The target is a DUF982 domain-containing protein from Rhizobium.

Target sequence: MSDHSAFWKKPISIDLDSGERMVLRSPQDALYALVSDWPVKGGVHQQRAVDFCRAWLAGRMPAETVRQAFILAALEAGVAIHDDDEDGAGSSVLNPSV

Starting minibinder sequence: DDEYEKLVKILRKYLRRLRKAVKEGGSREILEFLEEAEESLEAFERQRSDSDTAIEGIEFLIDNVKIYLRIIEREAKQ

A model of the two together, with the target as the first chain:
Amino acid sequence: MSDHSAFWKKPISIDLDSGERMVLRSPQDALYALVSDWPVKGGVHQQRAVDFCRAWLAGRMPAETVRQAFILAALEAGVAIHDDDEDGAGSSVLNPSV
Amino acid sequence: DDEYEKLVKILRKYLRRLRKAVKEGGSREILEFLEEAEESLEAFERQRSDSDTAIEGIEFLIDNVKIYLRIIEREAKQ
């Protein structure tokens, strides 16, 4: 049932509108962020990321799949994402389709 | 379940195509996605969890692979 692959190989850092930076190391961290102070309510990608986090808790979703779903939810919400890279201005590439 | 196994085969096929395409100049982000998706496929196969949420996760990965293939294909034309 439980899975020992709790931590992502690479954490995700996000910038909130408040100027605070939050470091996420696991699907559990992602779930907390998605359901607490998430900037946009009711987003399609937000809901999928929540569902994937819950499936991970049940042992039914790989942690790295949840990581990818979270990245889309952050882009949907307009949340800047930084890997552990100082260059962080350009999360490049993951555009949600318009 | 039959649908689960079909989707796993489809994901594996798309991942092989993406791996070939990355040689043409995929970005660092696309390579990282590819490696994470390959690890996810291995984890799905090891878990043998064929629930509706596992199917949704595999479909999600397939959709993302398709997007990255289109990005690489467009950039290669330029």

Every structure and binding outcome described here is a computed prediction, not a measurement.

## Variant 1: S49A and F60P

Are S49A and F60P together predicted to strengthen or weaken binding relative to the starting design, the initial reference?

They are predicted to weaken it greatly. In the reference, the binder's loop residue Ser49 grazes target Arg60, while Phe60, on binder helix 3, nestles against target Arg48, Phe52, Gln68, Ala69 and Leu72. The variant cannot be placed reliably on the target. Proline removes the aromatic ring and tends to break helices, making it the likelier culprit, though neither swap is isolated.

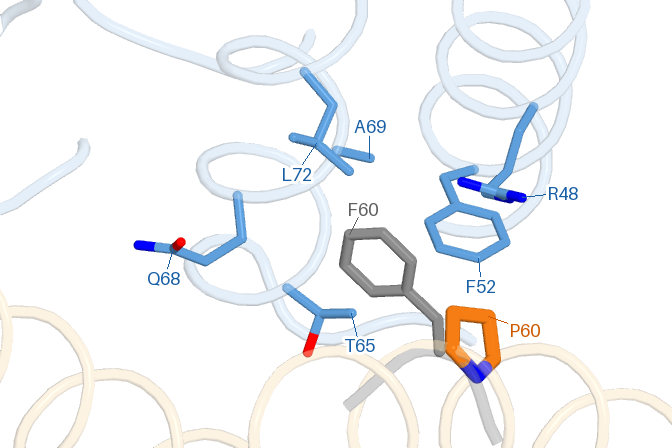
F60P laid onto the reference pose by target Arg48, Phe52, Gln68 and Leu72, with the old side chain gray, the new one orange and target residues blue. Only one of the repeated predictions is pictured each time, with dashes for its possible hydrogen bonds; a bond that most other predictions lack is treated as absent in the text.

## Variant 2: F60D and Y68L

What is your best estimate: do F60D and Y68L strengthen, weaken or preserve binding?

They weaken it severely, by this prediction, and no dependable bound arrangement emerges. Binder Tyr68, also on helix 3, only skims target Leu94. Replacing Phe60's well-packed ring with a small, charged group seems the more probable cause, although both swaps may contribute.

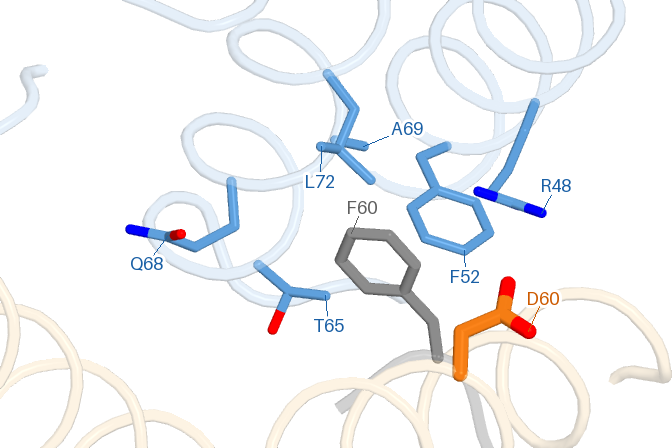
F60D laid onto the reference pose among target Arg48, Phe52, Gln68 and Leu72.

## Variant 3: S51G

What binding outcome is expected from S51G?

It is likely comparable to the reference, which stays. The binder's loop serine only brushes target Arg60, and glycine makes no lasting contact, so there appears to be little to lose.

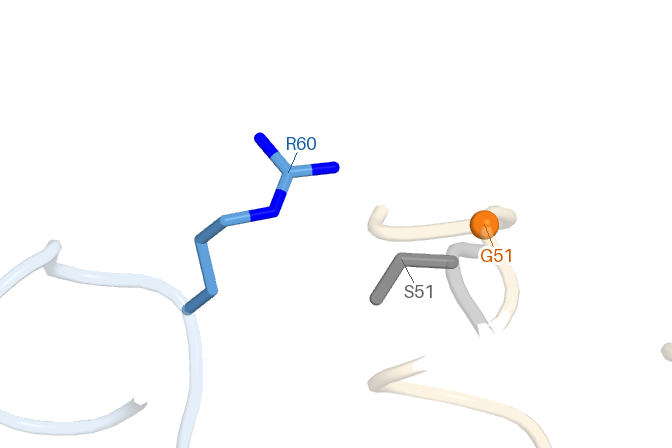
S51G beside target Arg60.

## Variant 4: E36D

How does E36D affect the binder's recognition of the target?

Predicted recognition improves greatly, and this variant becomes the reference. On binder helix 2, Glu36 forms a salt bridge with target Arg67 and a hydrogen bond with Gln68, while resting against the similarly charged Glu64. Asp36 keeps all of these and also packs against Gln68, although binder Phe44 loses touch with target Met61. Shorter by one methylene, aspartate seems to fit the same charge more snugly into this site.

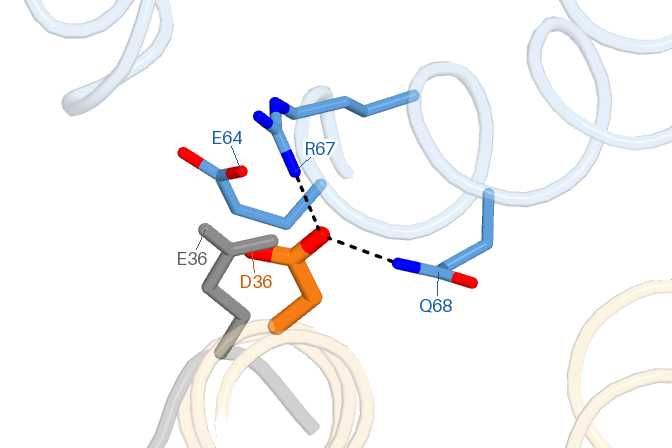
E36D with target Glu64, Arg67 and Gln68.

## Variant 5: E35Q and D36E

How would you summarise the binding consequence of E35Q with D36E?

Predicted binding is much reduced. On binder helix 2, Gln35 gives up Glu35's light contact with target Lys10. The restored Glu36 retains the bonds to target Arg67 and Gln68 but lacks aspartate's packing against Glu64 and Gln68. Undoing the previous gain probably explains much of the drop, though removing the charge at 35 may add to it.

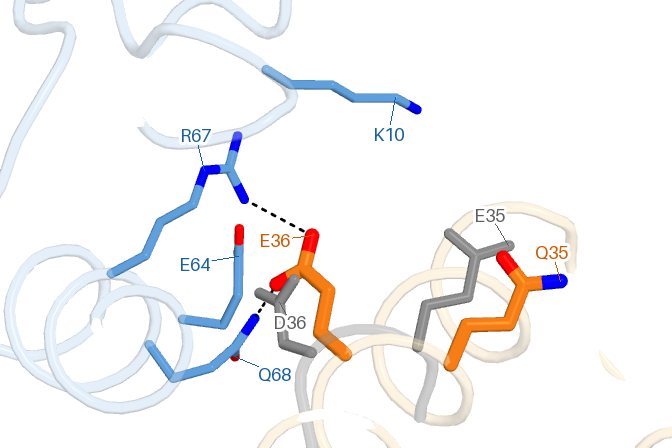
D36E and E35Q near target Lys10, Glu64, Arg67 and Gln68.

## Variant 6: I30Y and F44M

Is the variant with I30Y and F44M predicted to bind more or less strongly?

It is predicted to bind far less strongly, with no trustworthy placement on the target. Both positions lie on binder helix 2, where Phe44 leans on target Pro62 and Ile30 has no regular target partner. Methionine may cover the proline less well, or tyrosine may disturb the binder's own fold; the pair leaves this unresolved.

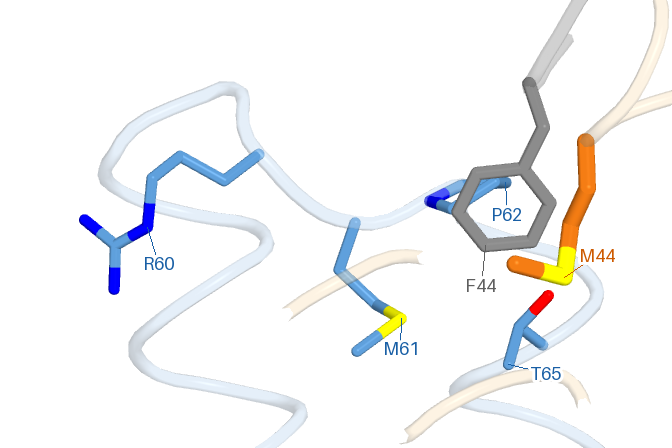
F44M beside target Arg60, Met61, Pro62 and Thr65.

## Variant 7: S40T

Would you estimate that S40T strengthens, weakens or preserves binding?

It weakens binding sharply, by the computed estimate. Ser40, on binder helix 2, sits against target Pro62 and hydrogen-bonds to both the backbone and side chain of Thr65. Threonine keeps a hydroxyl, yet the complex becomes uncertain. Its extra methyl group may crowd the site or turn the hydroxyl away from its partners.

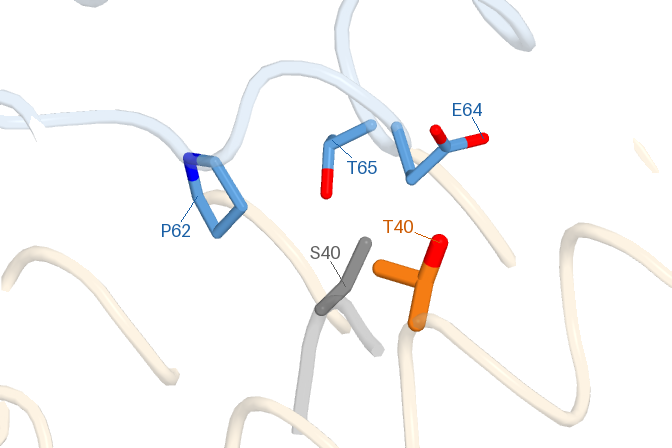
S40T with target Pro62, Glu64 and Thr65.

## Variant 8: T53D and I71Q

Relative to the reference, what is expected from T53D with I71Q?

Binding is expected to improve, and both helix 3 swaps enter the new reference. Binder Thr53 rests on target Ala55; Asp53 keeps that contact and adds packing and a salt bridge with target Arg60. Position 71 has no steady partner on the target before or after. The new charge pair is the plausible explanation, but the credit cannot be assigned to one swap.

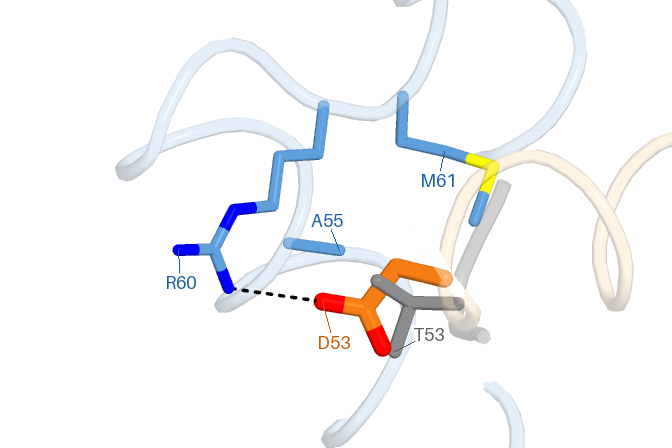
T53D near target Ala55, Arg60 and Met61.

## Variant 9: A43E and I67K

What do A43E and I67K do to recognition of the target?

Modelled recognition looks essentially the same, so neither is kept. Position 43 on binder helix 2 contacts target Pro62 as either alanine or glutamate, and position 67 on helix 3 makes no persistent target contact in either form. Binder Ser51 loses its packing against target Arg60, with no evident net cost.

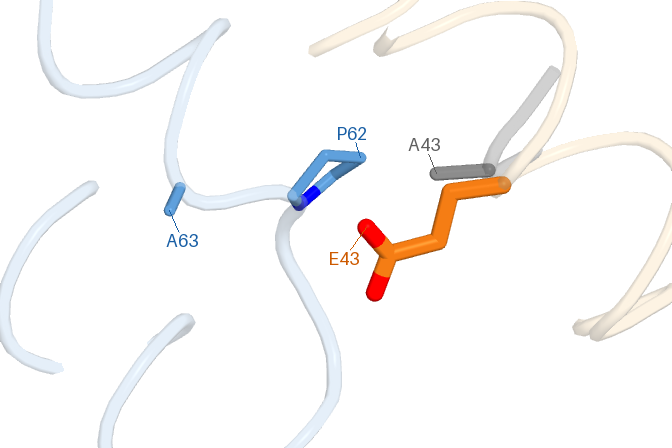
A43E beside target Pro62 and Ala63.

## Variant 10: A54R and E56A

In brief, what is the binding consequence of A54R with E56A?

Computed binding is greatly reduced. On binder helix 3, Glu56 lies against target Phe52, which Ala56 hardly reaches, and Arg54 loses alanine's faint contact with target Arg60. Binder Glu39, Ser51 and Leu61 also stop packing against target Glu64, Arg60 and Thr65, respectively, although binder Phe44 regains target Met61. The pair seems to unsettle the wider interface.

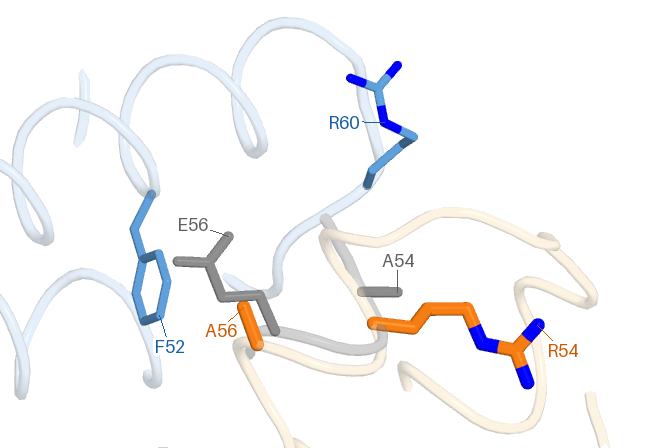
E56A and A54R with target Phe52 and Arg60.

## Variant 11: A54R

Is A54R alone predicted to strengthen or weaken binding?

It is predicted to weaken it. Binder residue 54 only grazes target Arg60 in either form, while binder Glu39 now has its charge near that of target Glu64. Repulsion between the arginines, or between the glutamates, may be responsible. The loss is smaller than in the previous variant, suggesting that E56A adds harm there.

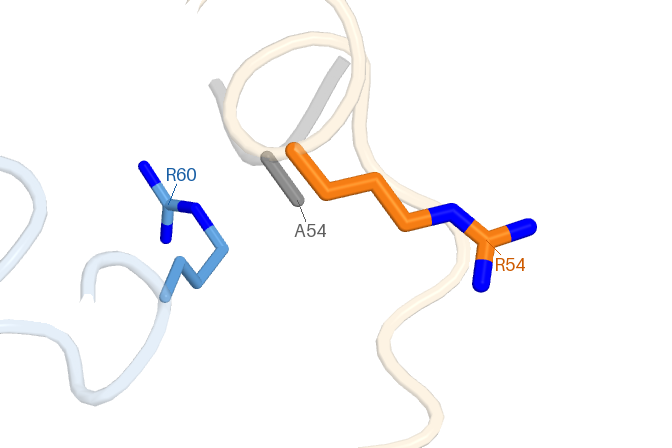
A54R beside target Arg60.

## Variant 12: S40L

What is your best estimate of the effect of S40L on binding?

It weakens binding greatly, by this prediction, leaving no convincing bound structure. Leucine's side chain cannot reproduce binder Ser40's hydrogen bonds to target Thr65, and it brings more bulk beside Pro62. Together with S40T, this suggests a site that needs both small size and a well-placed hydroxyl.

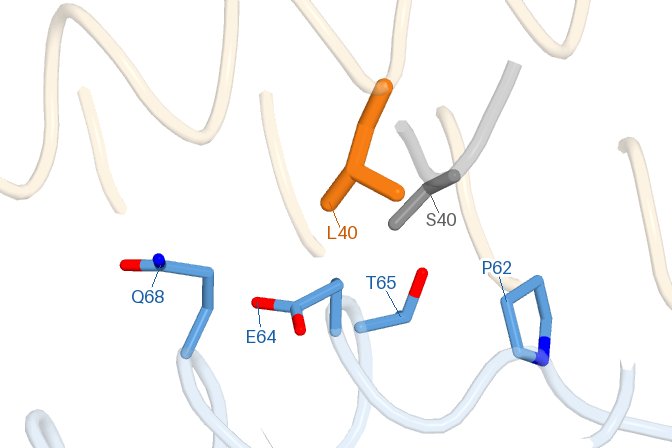
S40L among target Pro62, Glu64, Thr65 and Gln68.

## Variant 13: F60I

How is F60I expected to compare with the reference?

Binding is expected to be badly impaired. Ile60 touches the same target residues as Phe60, but the surroundings shift. Binder Asp36 loses its hydrogen bond and packing with target Gln68, and binder Glu35 its salt bridge with target Lys10. New contacts, from binder Asn64 to target Gln68 and Leu72 and from binder Phe44 to target Met61, do not compensate. Hydrophobicity alone appears insufficient: the flat ring may set how the helices sit.

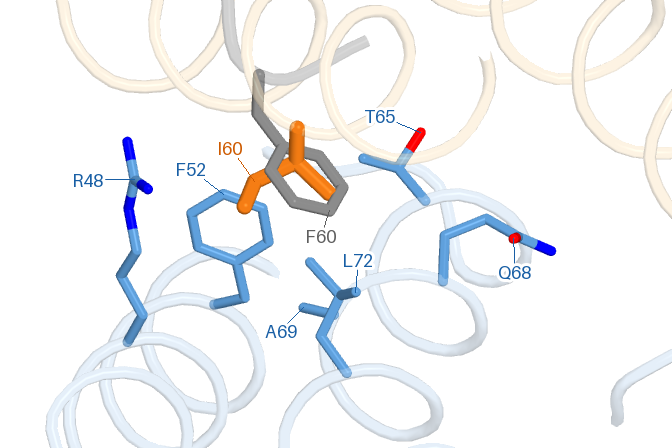
F60I among target Arg48, Phe52, Gln68 and Leu72.

## Variant 14: A43E

Can you explain the effect of A43E alone on recognition?

Predicted recognition is essentially unchanged, and the reference keeps Ala43. Glutamate preserves the contact with target Pro62 and adds no salt bridge. As in variant 9, this binder position seems to accept a longer, charged side chain without profiting from it.

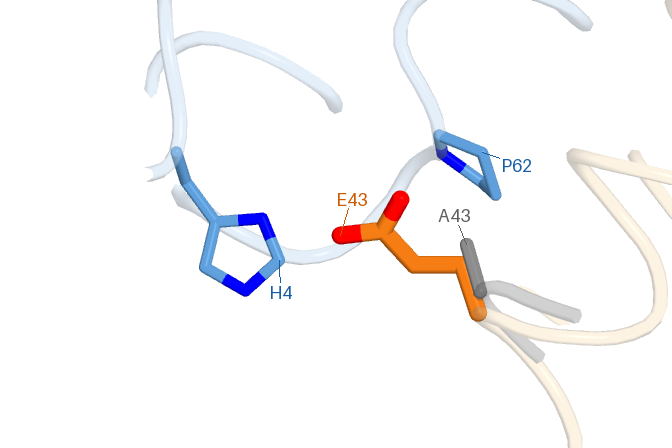
A43E with target His4 and Pro62.

## Variant 15: R28K

How would you sum up the effect of R28K on binding?

Predicted binding is about the same, and the swap is not kept. Both residues carry a positive charge at this position on binder helix 2, and neither engages the target consistently.

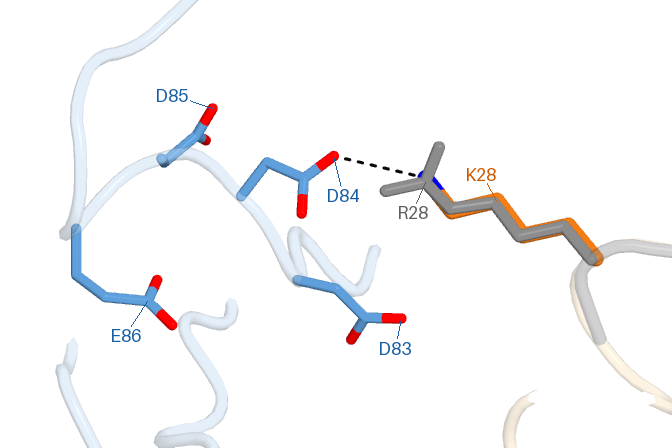
R28K with target Asp83, Asp84, Asp85 and Glu86.

## Variant 16: D63E

Is D63E predicted to strengthen or weaken binding?

Neither; predicted binding stays about the same, and the reference stands. Asp63 on binder helix 3 has no stable target contact. The longer glutamate just reaches target Arg48, apparently too loosely to matter.

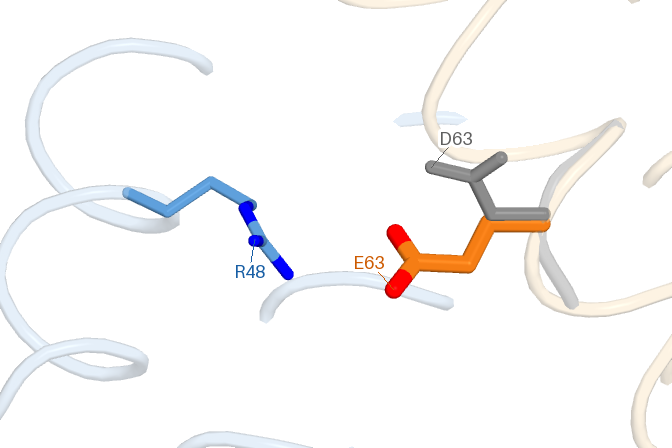
D63E beside target Arg48.

## What the predictions favor

The best design is variant 8, which carries E36D, T53D and I71Q. It is predicted to bind far better than the start, and its interface is modelled with confidence.

Final sequence: DDEYEKLVKILRKYLRRLRKAVKEGGSREILEFLEDAEESLEAFERQRSDSDDAIEGIEFLIDNVKIYLRQIEREAKQ

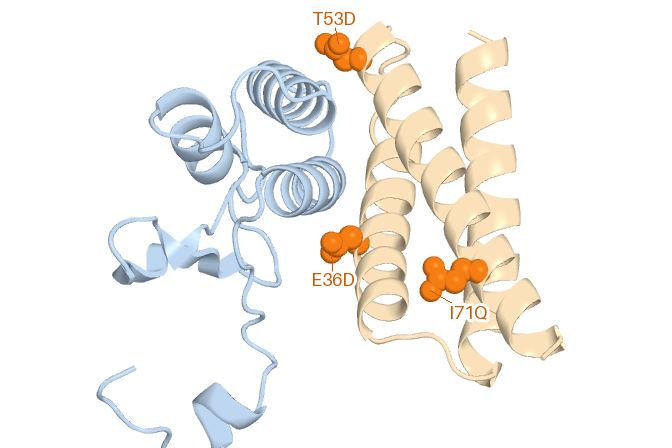
The final complex, with the target pale blue, the binder pale orange and side chains that differ from the start as orange spheres.

The predictions favor a binder anchored by Phe60, whose ring fills the patch around target Phe52 and Leu72, and by Ser40, whose small side chain hydrogen-bonds to target Thr65. They prefer aspartate to glutamate at binder position 36, facing target Arg67 and Gln68. Aspartate also appears to suit position 53, opposite target Arg60, though it is tested only alongside I71Q. Binder Phe44 and Glu56 seem worth keeping, on the weaker evidence of paired swaps.

Binder positions 28, 43, 51 and 63 tolerate the swaps tried without gain. The changes to avoid, by these predictions, are extra bulk at 40, a longer acid at 36, arginine at 54 and loss of the aromatic ring at 60.